The starting design is a 71-residue helical minibinder that sits against the medium/long-chain acyl-CoA thioesterase YigI. All structures and binding effects described here are computational predictions, not measurements.

Target sequence: MSEDYYRELKSFFEEQVRFNRLLGLVVEELAPGLARLRFPFQEAFMGDPLRRALHGGVVATLIDLAGGMAVFTRLTPGDACSTIDLRVDYYQPAQSLDLVAEARLARLGNRVAVSNIEVLQPGRSGLVAEGRGAYAVKNRVLQGADDEAK

Starting design: SPLTQREAERLARELARERGITSPEEAIQALILELLRRGYSKAEIREAFEDASDGVMFGVYYALKHVEEFQ

The two are predicted to dock like this:
């Protein structure tokens, strides 16, 4: 895909998706089969003030977005990408720091794509979490409502 | 009356069939040109797809930004 495509994909997901704006999503890098995303720290992410740990749901959300973005780098405009399954393994509590995820496309089939995702935090050693996402890659613009029921 | 996603998608399928288009990107391009010709604004077209999946929304967003390139 062209540099213009990745630039517009970054702009769309950062600026045009309301939930991503709420999360402060930053798309740091896109390349074929690769996406690196960041959530800048926000106080709203805190899950337990006593433990100073972020909500595990925030980590899972970043994993899902990063995995999908790695798939989008190999799609064309108008192709679908929706999550079928998401697995998250939490290795250590996420601290009050930015979250960074790097996703790599593991498989791109006719109907299903699979990504592997690693989550890190700046200045920390070791993974915070890792994940695996499976995504349906069906195009709905050319298909009718009857295909939606199948 | 307001453009709906269902009506827009039906038009896209009709255009794709009539012109032998098999690419989703080309189908969206054909749709965008026809909706603009019918007098819909870019904003109205985007609003019709506001509840679509991210992939479809991006496809419409991208096509609208690049419309001069495929006219």
């Amino acid at each position: 895909m062209s540099e213009d495509y990745y630039r517009e994909l970054k702009s769309f997901f950062e600026e045009q998706v309301r939930f991503n704006r709420l999360l402060g999503l930053v798309v740091e890098e896109l390349a074929p089969g690769l996406a690196r995303l960041r959530f800048p720290f926000q106080e709203a992410f805190m899950g337990d003030p006593l433990r100073r740990a972020l909500h595990g749901g925030v980590v899972a959300t970043l994993i899902d977005l990063a995995g999908g973005m790695a798939v989008f780098t190999r799609l064309t405009p108008g192709d679908a990408c929706s999550t079928i399954d998401l697995r998250v393994d939490y290795y250590q509590p996420a601290q009050s720091l930015d979250l960074v995820a790097e996703a790599r496309l593991a498989r791109l089939g006719n109907r299903v794509a699979v990504s592997n995702i690693e989550v890190l935090q700046p200045g920390r050693s070791g993974l915070v979490a890792e994940g695996r996402g499976a995504y349906a890659v069906k195009n709905r613009v050319l298909q009718g409502a009857d295909d939606e029921a199948k | 009356s307001p453009l709906t996603q269902r009506e827009a998608e039906r038009l896209a399928r009709e255009l794709a069939r009539e012109r032998g288009i098999t690419s989703p990107e080309e189908a969206i391009q054909a749709l965008i040109l026809e909706l603009l010709r019918r007098g819909y604004s870019k904003a109205e077209i985007r609003e019709a797809f506001e509840d679509a999946s991210d992939g479809v929304m991006f496809g419409v967003y991208y096509a609208l930004k690049h419309v001069e390139e495929f006219q």

Binder helix 4 lies along the target's N-terminal helix, with Phe58 packed among target Tyr5, Glu8, Leu9, Phe12 and Pro77. Binder helices 1 and 2 meet the target loop running from Asn139, and helix 2 also touches Pro77. Each design alters the parent sequence, meaning the best one so far.

## Design 1

Substitution set S23R/P24T/E25W/M57K is predicted to outperform the parent sequence. In the loop before helix 2, Arg23 forms a salt bridge with target Asp79 and hydrogen-bonds to the Asn139 backbone, despite the like charge of nearby Arg140. Thr24 supplies donors that proline lacks, bonding to the backbone of target Asn139 and Arg140. Trp25 and Lys57 keep their predecessors' contacts with target Pro77 and Phe12. The new polar bonds plausibly explain the gain, and all four changes carry forward.

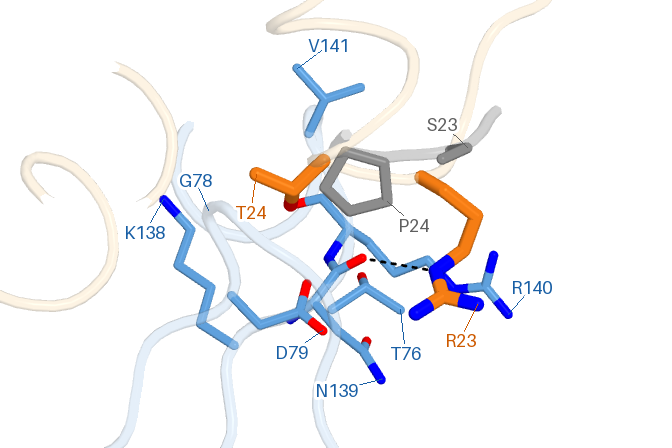
P24T and S23R near target Asp79, Asn139 and Arg140, with old side chains gray, new ones orange and target residues blue. Each close-up shows one of several predicted models, with close polar atoms joined by dashes; the description keeps to bonds found in a majority of the models.

## Design 2

When Y61L/K65R is introduced into helix 4, predicted binding improves. Leu61 still packs against target Phe12 but gives up Gln16. Lys65 only grazes target Glu8 in the parent sequence, whereas the longer Arg65 packs against it and forms a salt bridge, a possible source of the gain. Both changes are kept.

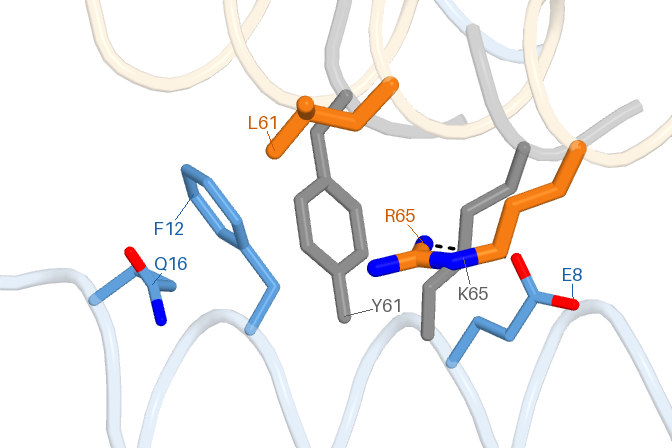
Y61L and K65R with target Glu8, Phe12 and Gln16.

## Design 3

The R13F/R23K/K57W/G59P variant is predicted to bind far less tightly than the parent sequence. It has no reliable placement, so its contacts are unknown. Proline at 59 may distort helix 4, and lysine may not reproduce Arg23's bond to target Asn139.

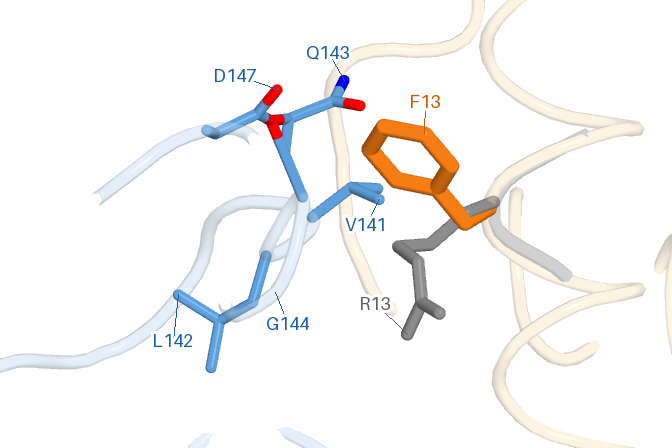
R13F near target Val141 and Leu142, with the variant laid onto the earlier design's pose.

## Design 4

The predicted consequence of I21V/R23Q/F58R/Y62R is much weaker binding, and the binder cannot be positioned with confidence. Arginines replace both helix 4 rings that cover target Tyr5 and Pro77, and charge probably suits this nonpolar patch poorly.

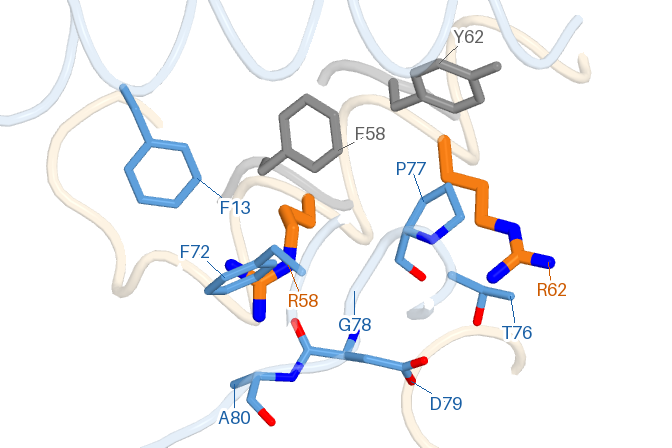
F58R and Y62R near target Phe13, Phe72 and Pro77, with the variant laid onto the earlier design's pose.

## Design 5

Substitution set A16R/G55H/K57R/E69D roughly matches the parent sequence in predicted binding. His55 packs against target Gly78, Asp79 and Ala80, which glycine scarcely reaches, and Arg57 adds a hydrogen bond to the target's Gln16 backbone. Arg16 retains target Val141. The extra contacts bring no net benefit, and the set is not adopted.

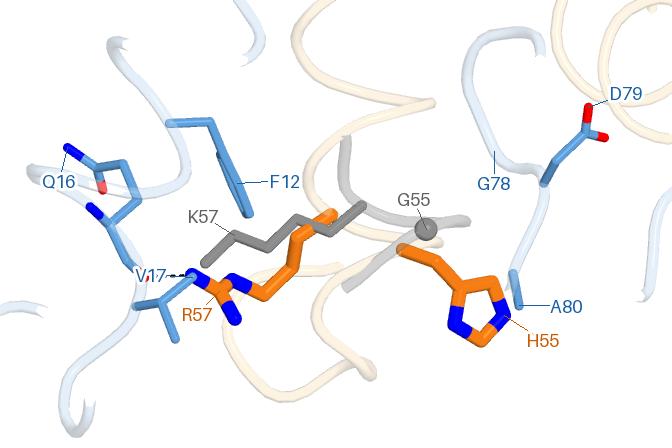
G55H and K57R with target Phe12, Gln16 and Gly78 to Ala80.

## Design 6

Introducing I21L/D54N/Y62A/E69H greatly weakens predicted binding. Ala62 keeps target Pro77 but loses the tyrosine's packing against Tyr5 and Glu8, a plausible cost. Asn54 retains aspartate's contacts, while binder Thr24 exchanges its bonds to target Asn139 for one to Asp79.

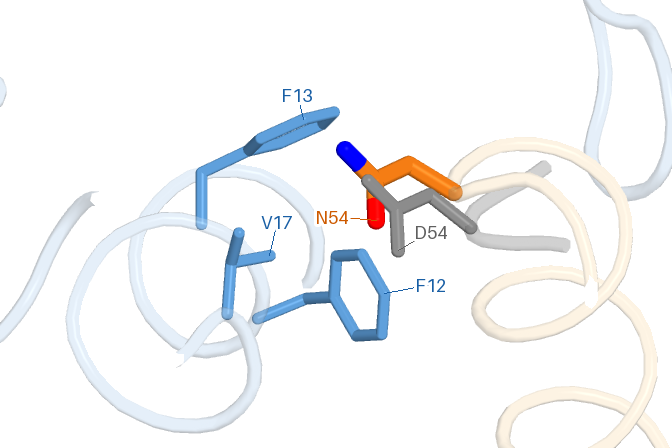
D54N with target Phe12, Phe13 and Val17.

## Design 7

The V56L/F58Y variant is expected to bind far less tightly. Leu56, like valine, just brushes target Gly78. Tyr58 keeps phenylalanine's packing partners and adds hydrogen bonds to the backbone of target Tyr5 and Leu9. The contacts do not explain the loss, although burying a hydroxyl may be costly.

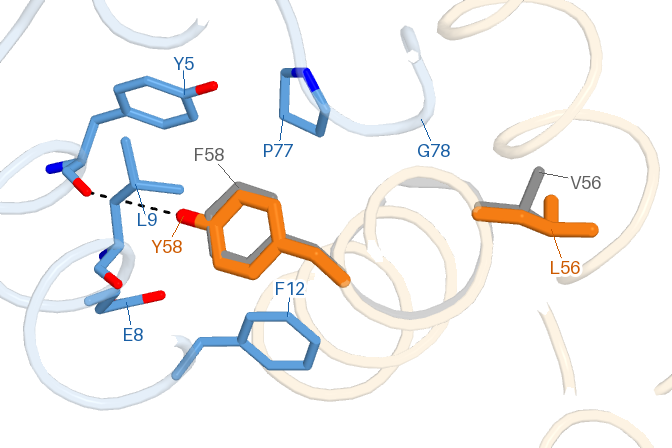
F58Y and V56L with target Tyr5, Leu9, Phe12 and Gly78.

## Design 8

R13K/W25M/D54E/E69K results in much weaker predicted binding. Met25 loses tryptophan's contact with target Thr76, and Glu54 no longer packs against target Phe12. Binder Thr24 also loses hydrogen bonds to the backbone of target Asn139 and Arg140. These losses may add up.

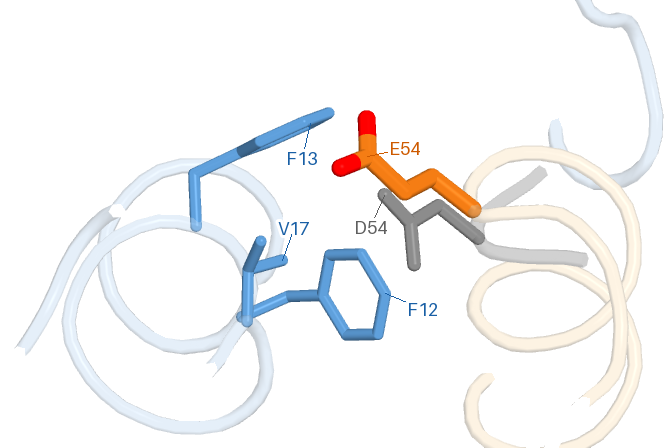
D54E with target Phe12, Phe13 and Val17.

## Design 9

Substitution set T24V/A27F is predicted to underperform the parent sequence by a wide margin. Valine resembles threonine in shape but lacks its hydroxyl, and position 24 loses its hydrogen bonds to target Asn139 and Arg140. Phe27 gains packing against target Val141 as binder Ala16 loses it. The loop appears to need polar pairing more than bulk.

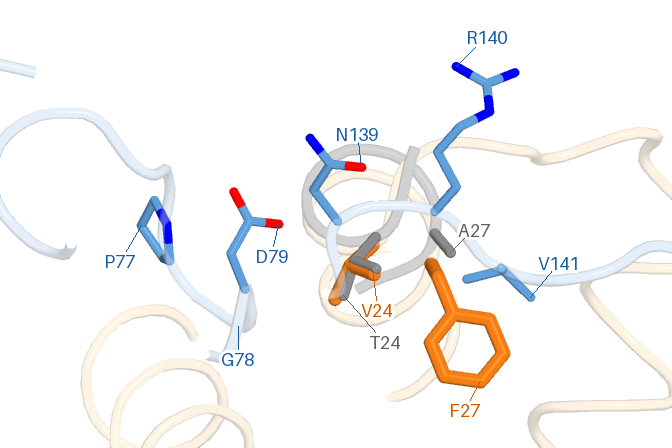
T24V and A27F with target Asn139, Arg140 and Val141.

## Design 10

With T24Y/K57L/F58W/H66K in the parent sequence, predicted binding weakens. Tyr24 touches more of the target loop but loses the bonds to Asn139. Trp58 reaches target Phe72 and hydrogen-bonds to Tyr5, while Lys66 replaces histidine's packing and hydrogen bond at target Glu8 with a salt bridge. Larger rings add contacts without rescuing the set.

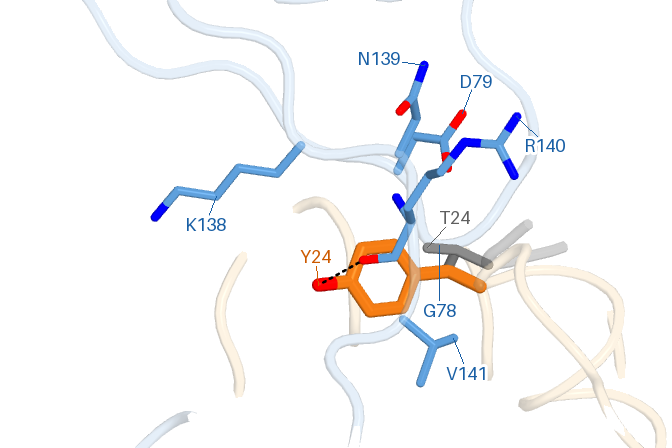
T24Y with target Gly78 and Lys138 to Val141.

## Design 11

The R13V/F58V variant is modelled as binding less tightly. Val13 preserves the helix 1 contact with target Leu142. Val58 keeps target Tyr5, Leu9 and Phe12 but no longer reaches Glu8 or Pro77, suggesting an underfilled pocket.

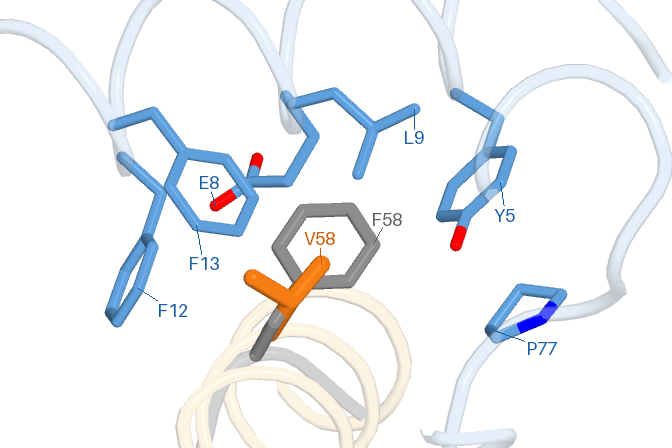
F58V with target Tyr5, Glu8, Leu9, Phe12 and Pro77.

## Design 12

The predicted consequence of G55S/L61F is essentially preserved binding. Ser55 packs against target Phe72 and Ala80 and hydrogen-bonds to the backbone of Asp79 and Cys81. Phe61 adds target Glu8 and Gln16 to its Phe12 contact. Binder Ala16 loses target Val141 and binder Asp54 loses Phe12, perhaps offsetting these gains. The pair is not adopted.

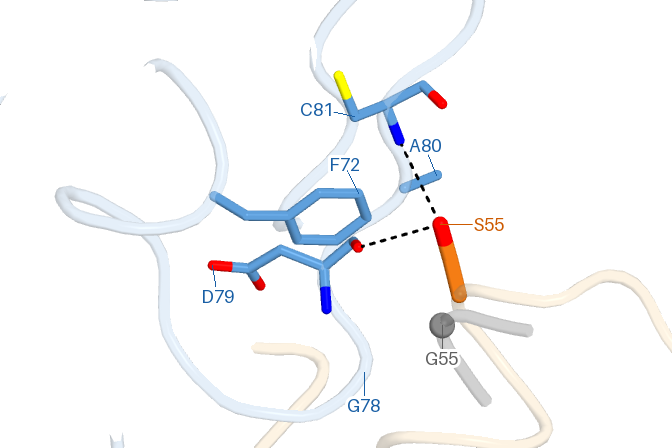
G55S with target Phe72 and Gly78 to Cys81.

## Design 13

Substitution set G55S/V56S outperforms the parent sequence in predicted binding. Ser55 packs against target Ala80, while Ser56 gives up valine's marginal contact with target Gly78. These modest differences do not clearly explain the gain. G55S brings no net improvement when paired with L61F, so its partner may matter. Both serines carry forward.

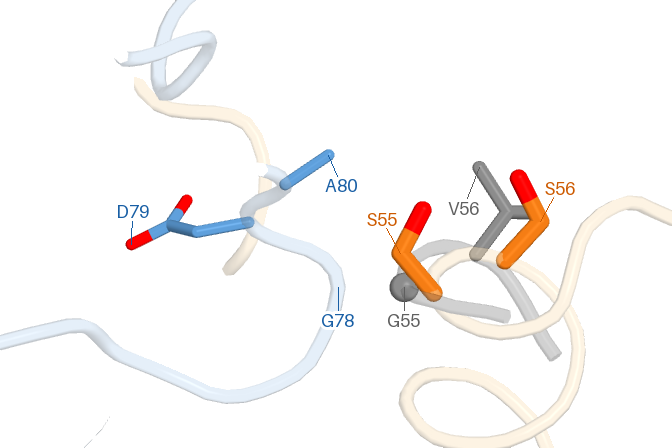
G55S and V56S with target Gly78, Asp79 and Ala80.

## Design 14

When T24R/F58I is introduced, predicted binding falls sharply. Arg24 keeps the main-chain bond to target Asn139 but loses threonine's other hydrogen bonds and its packing against Gly78. Ile58 gains target Phe13 but leaves Tyr5, Glu8 and Pro77. Either disruption could account for the drop.

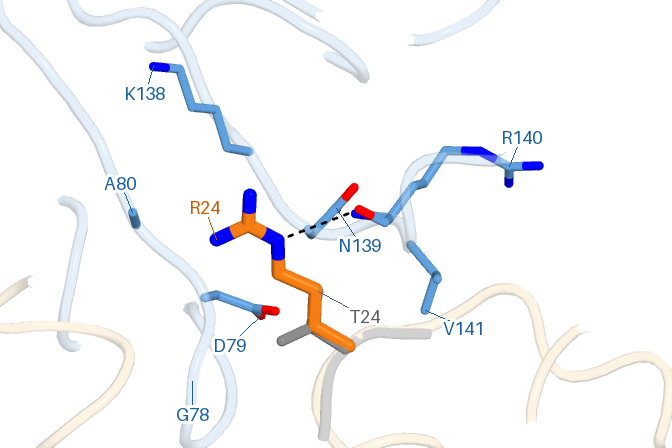
T24R with target Gly78, Asn139 and Arg140.

## Design 15

The W25Q/E26K/K57R/L61Q variant is predicted to bind far less tightly, and the binder shifts position. Gln25 loses target Thr76, Gln61 scarcely meets target Phe12, and binder Thr22 loses its bonds to target Arg140 and Val141. Arg57 again bonds to the target's Gln16 backbone. Replacing two nonpolar side chains with amides may loosen the fit.

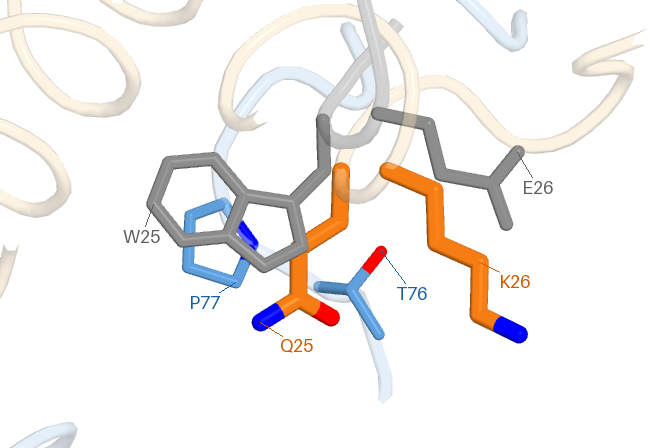
W25Q and E26K with target Thr76 and Pro77.

## Design 16

I21K/S55N/F58V/Y62F leads to much weaker predicted binding, with no dependable model of the complex. Val58 may again underfill the pocket beside target Pro77, but the effects of the four changes cannot be separated.

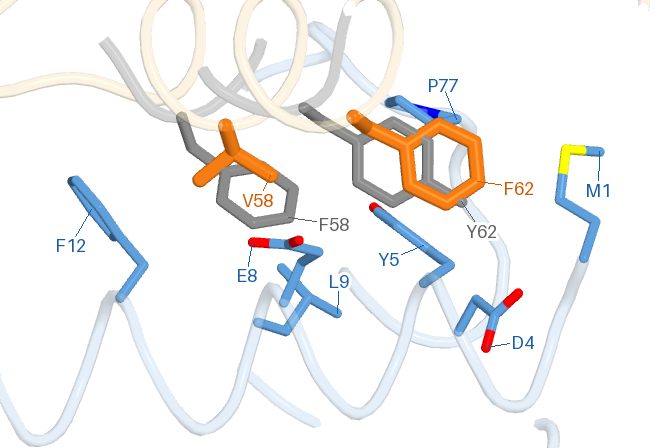
Y62F and F58V with target Tyr5, Glu8, Phe12 and Pro77.

## Design 17

Substitution set R13Q/D54A/F58M/R65K is predicted to fall far below the parent sequence. Met58 loses target Pro77, and Ala54 loses target Val17. Lys65 keeps the salt bridge to target Glu8 but not the packing, and Gln13 makes no stable contact. Thinner packing along helix 4 is a likely cause.

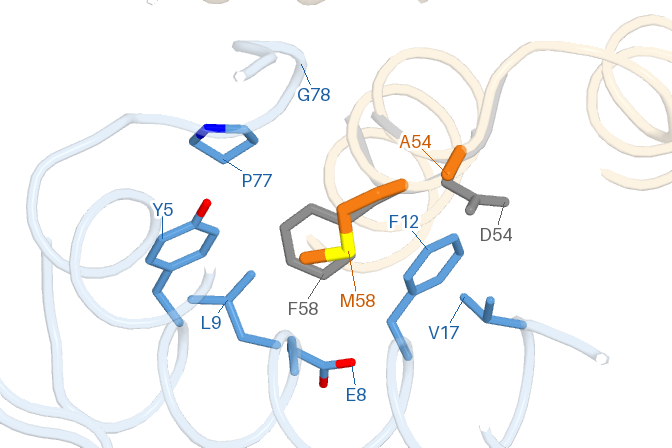
F58M and D54A with target Phe12, Val17 and Pro77.

## The resulting sequence

Design 13 is the best overall, with a confidently modelled interface and far better predicted binding than the start. It carries S23R/P24T/E25W/G55S/V56S/M57K/Y61L/K65R.

Final sequence: SPLTQREAERLARELARERGITRTWEAIQALILELLRRGYSKAEIREAFEDASDSSKFGVLYALRHVEEFQ

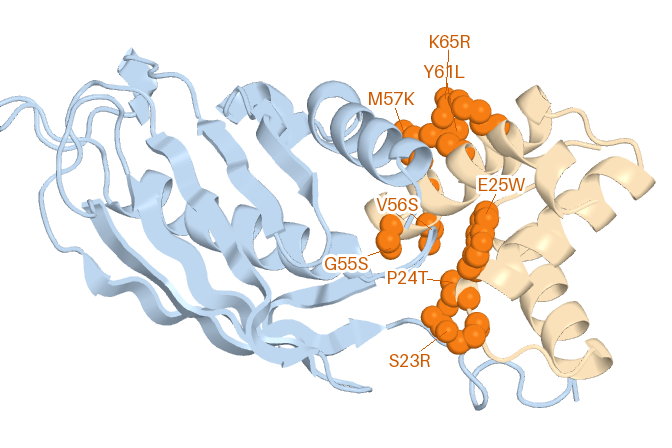
The final complex, with the target pale blue, the binder pale orange and side chains that differ from the start as orange spheres.

## What the target favors

Because changes always come in sets, these preferences are inferences. On helix 4, the predictions favor phenylalanine at 58, spanning the target's N-terminal helix and Pro77, with Tyr62 beside it. Every set replacing either residue fares worse, as does every set replacing Asp54. They also favor a nonpolar residue at 61 against target Phe12, Arg65 and His66 against target Glu8, and small serines at 55 and 56.

At the start of helix 2, the predictions favor Thr22, Arg23 and Thr24, which hydrogen-bond to the target's Asn139 to Val141 loop, and the broad Trp25 ring over target Thr76 and Pro77. They disfavor charge at 58 or 62, proline within helix 4, and side chains at 24 that give up threonine's hydrogen bonds. Additional contacts alone do not reliably improve predicted binding.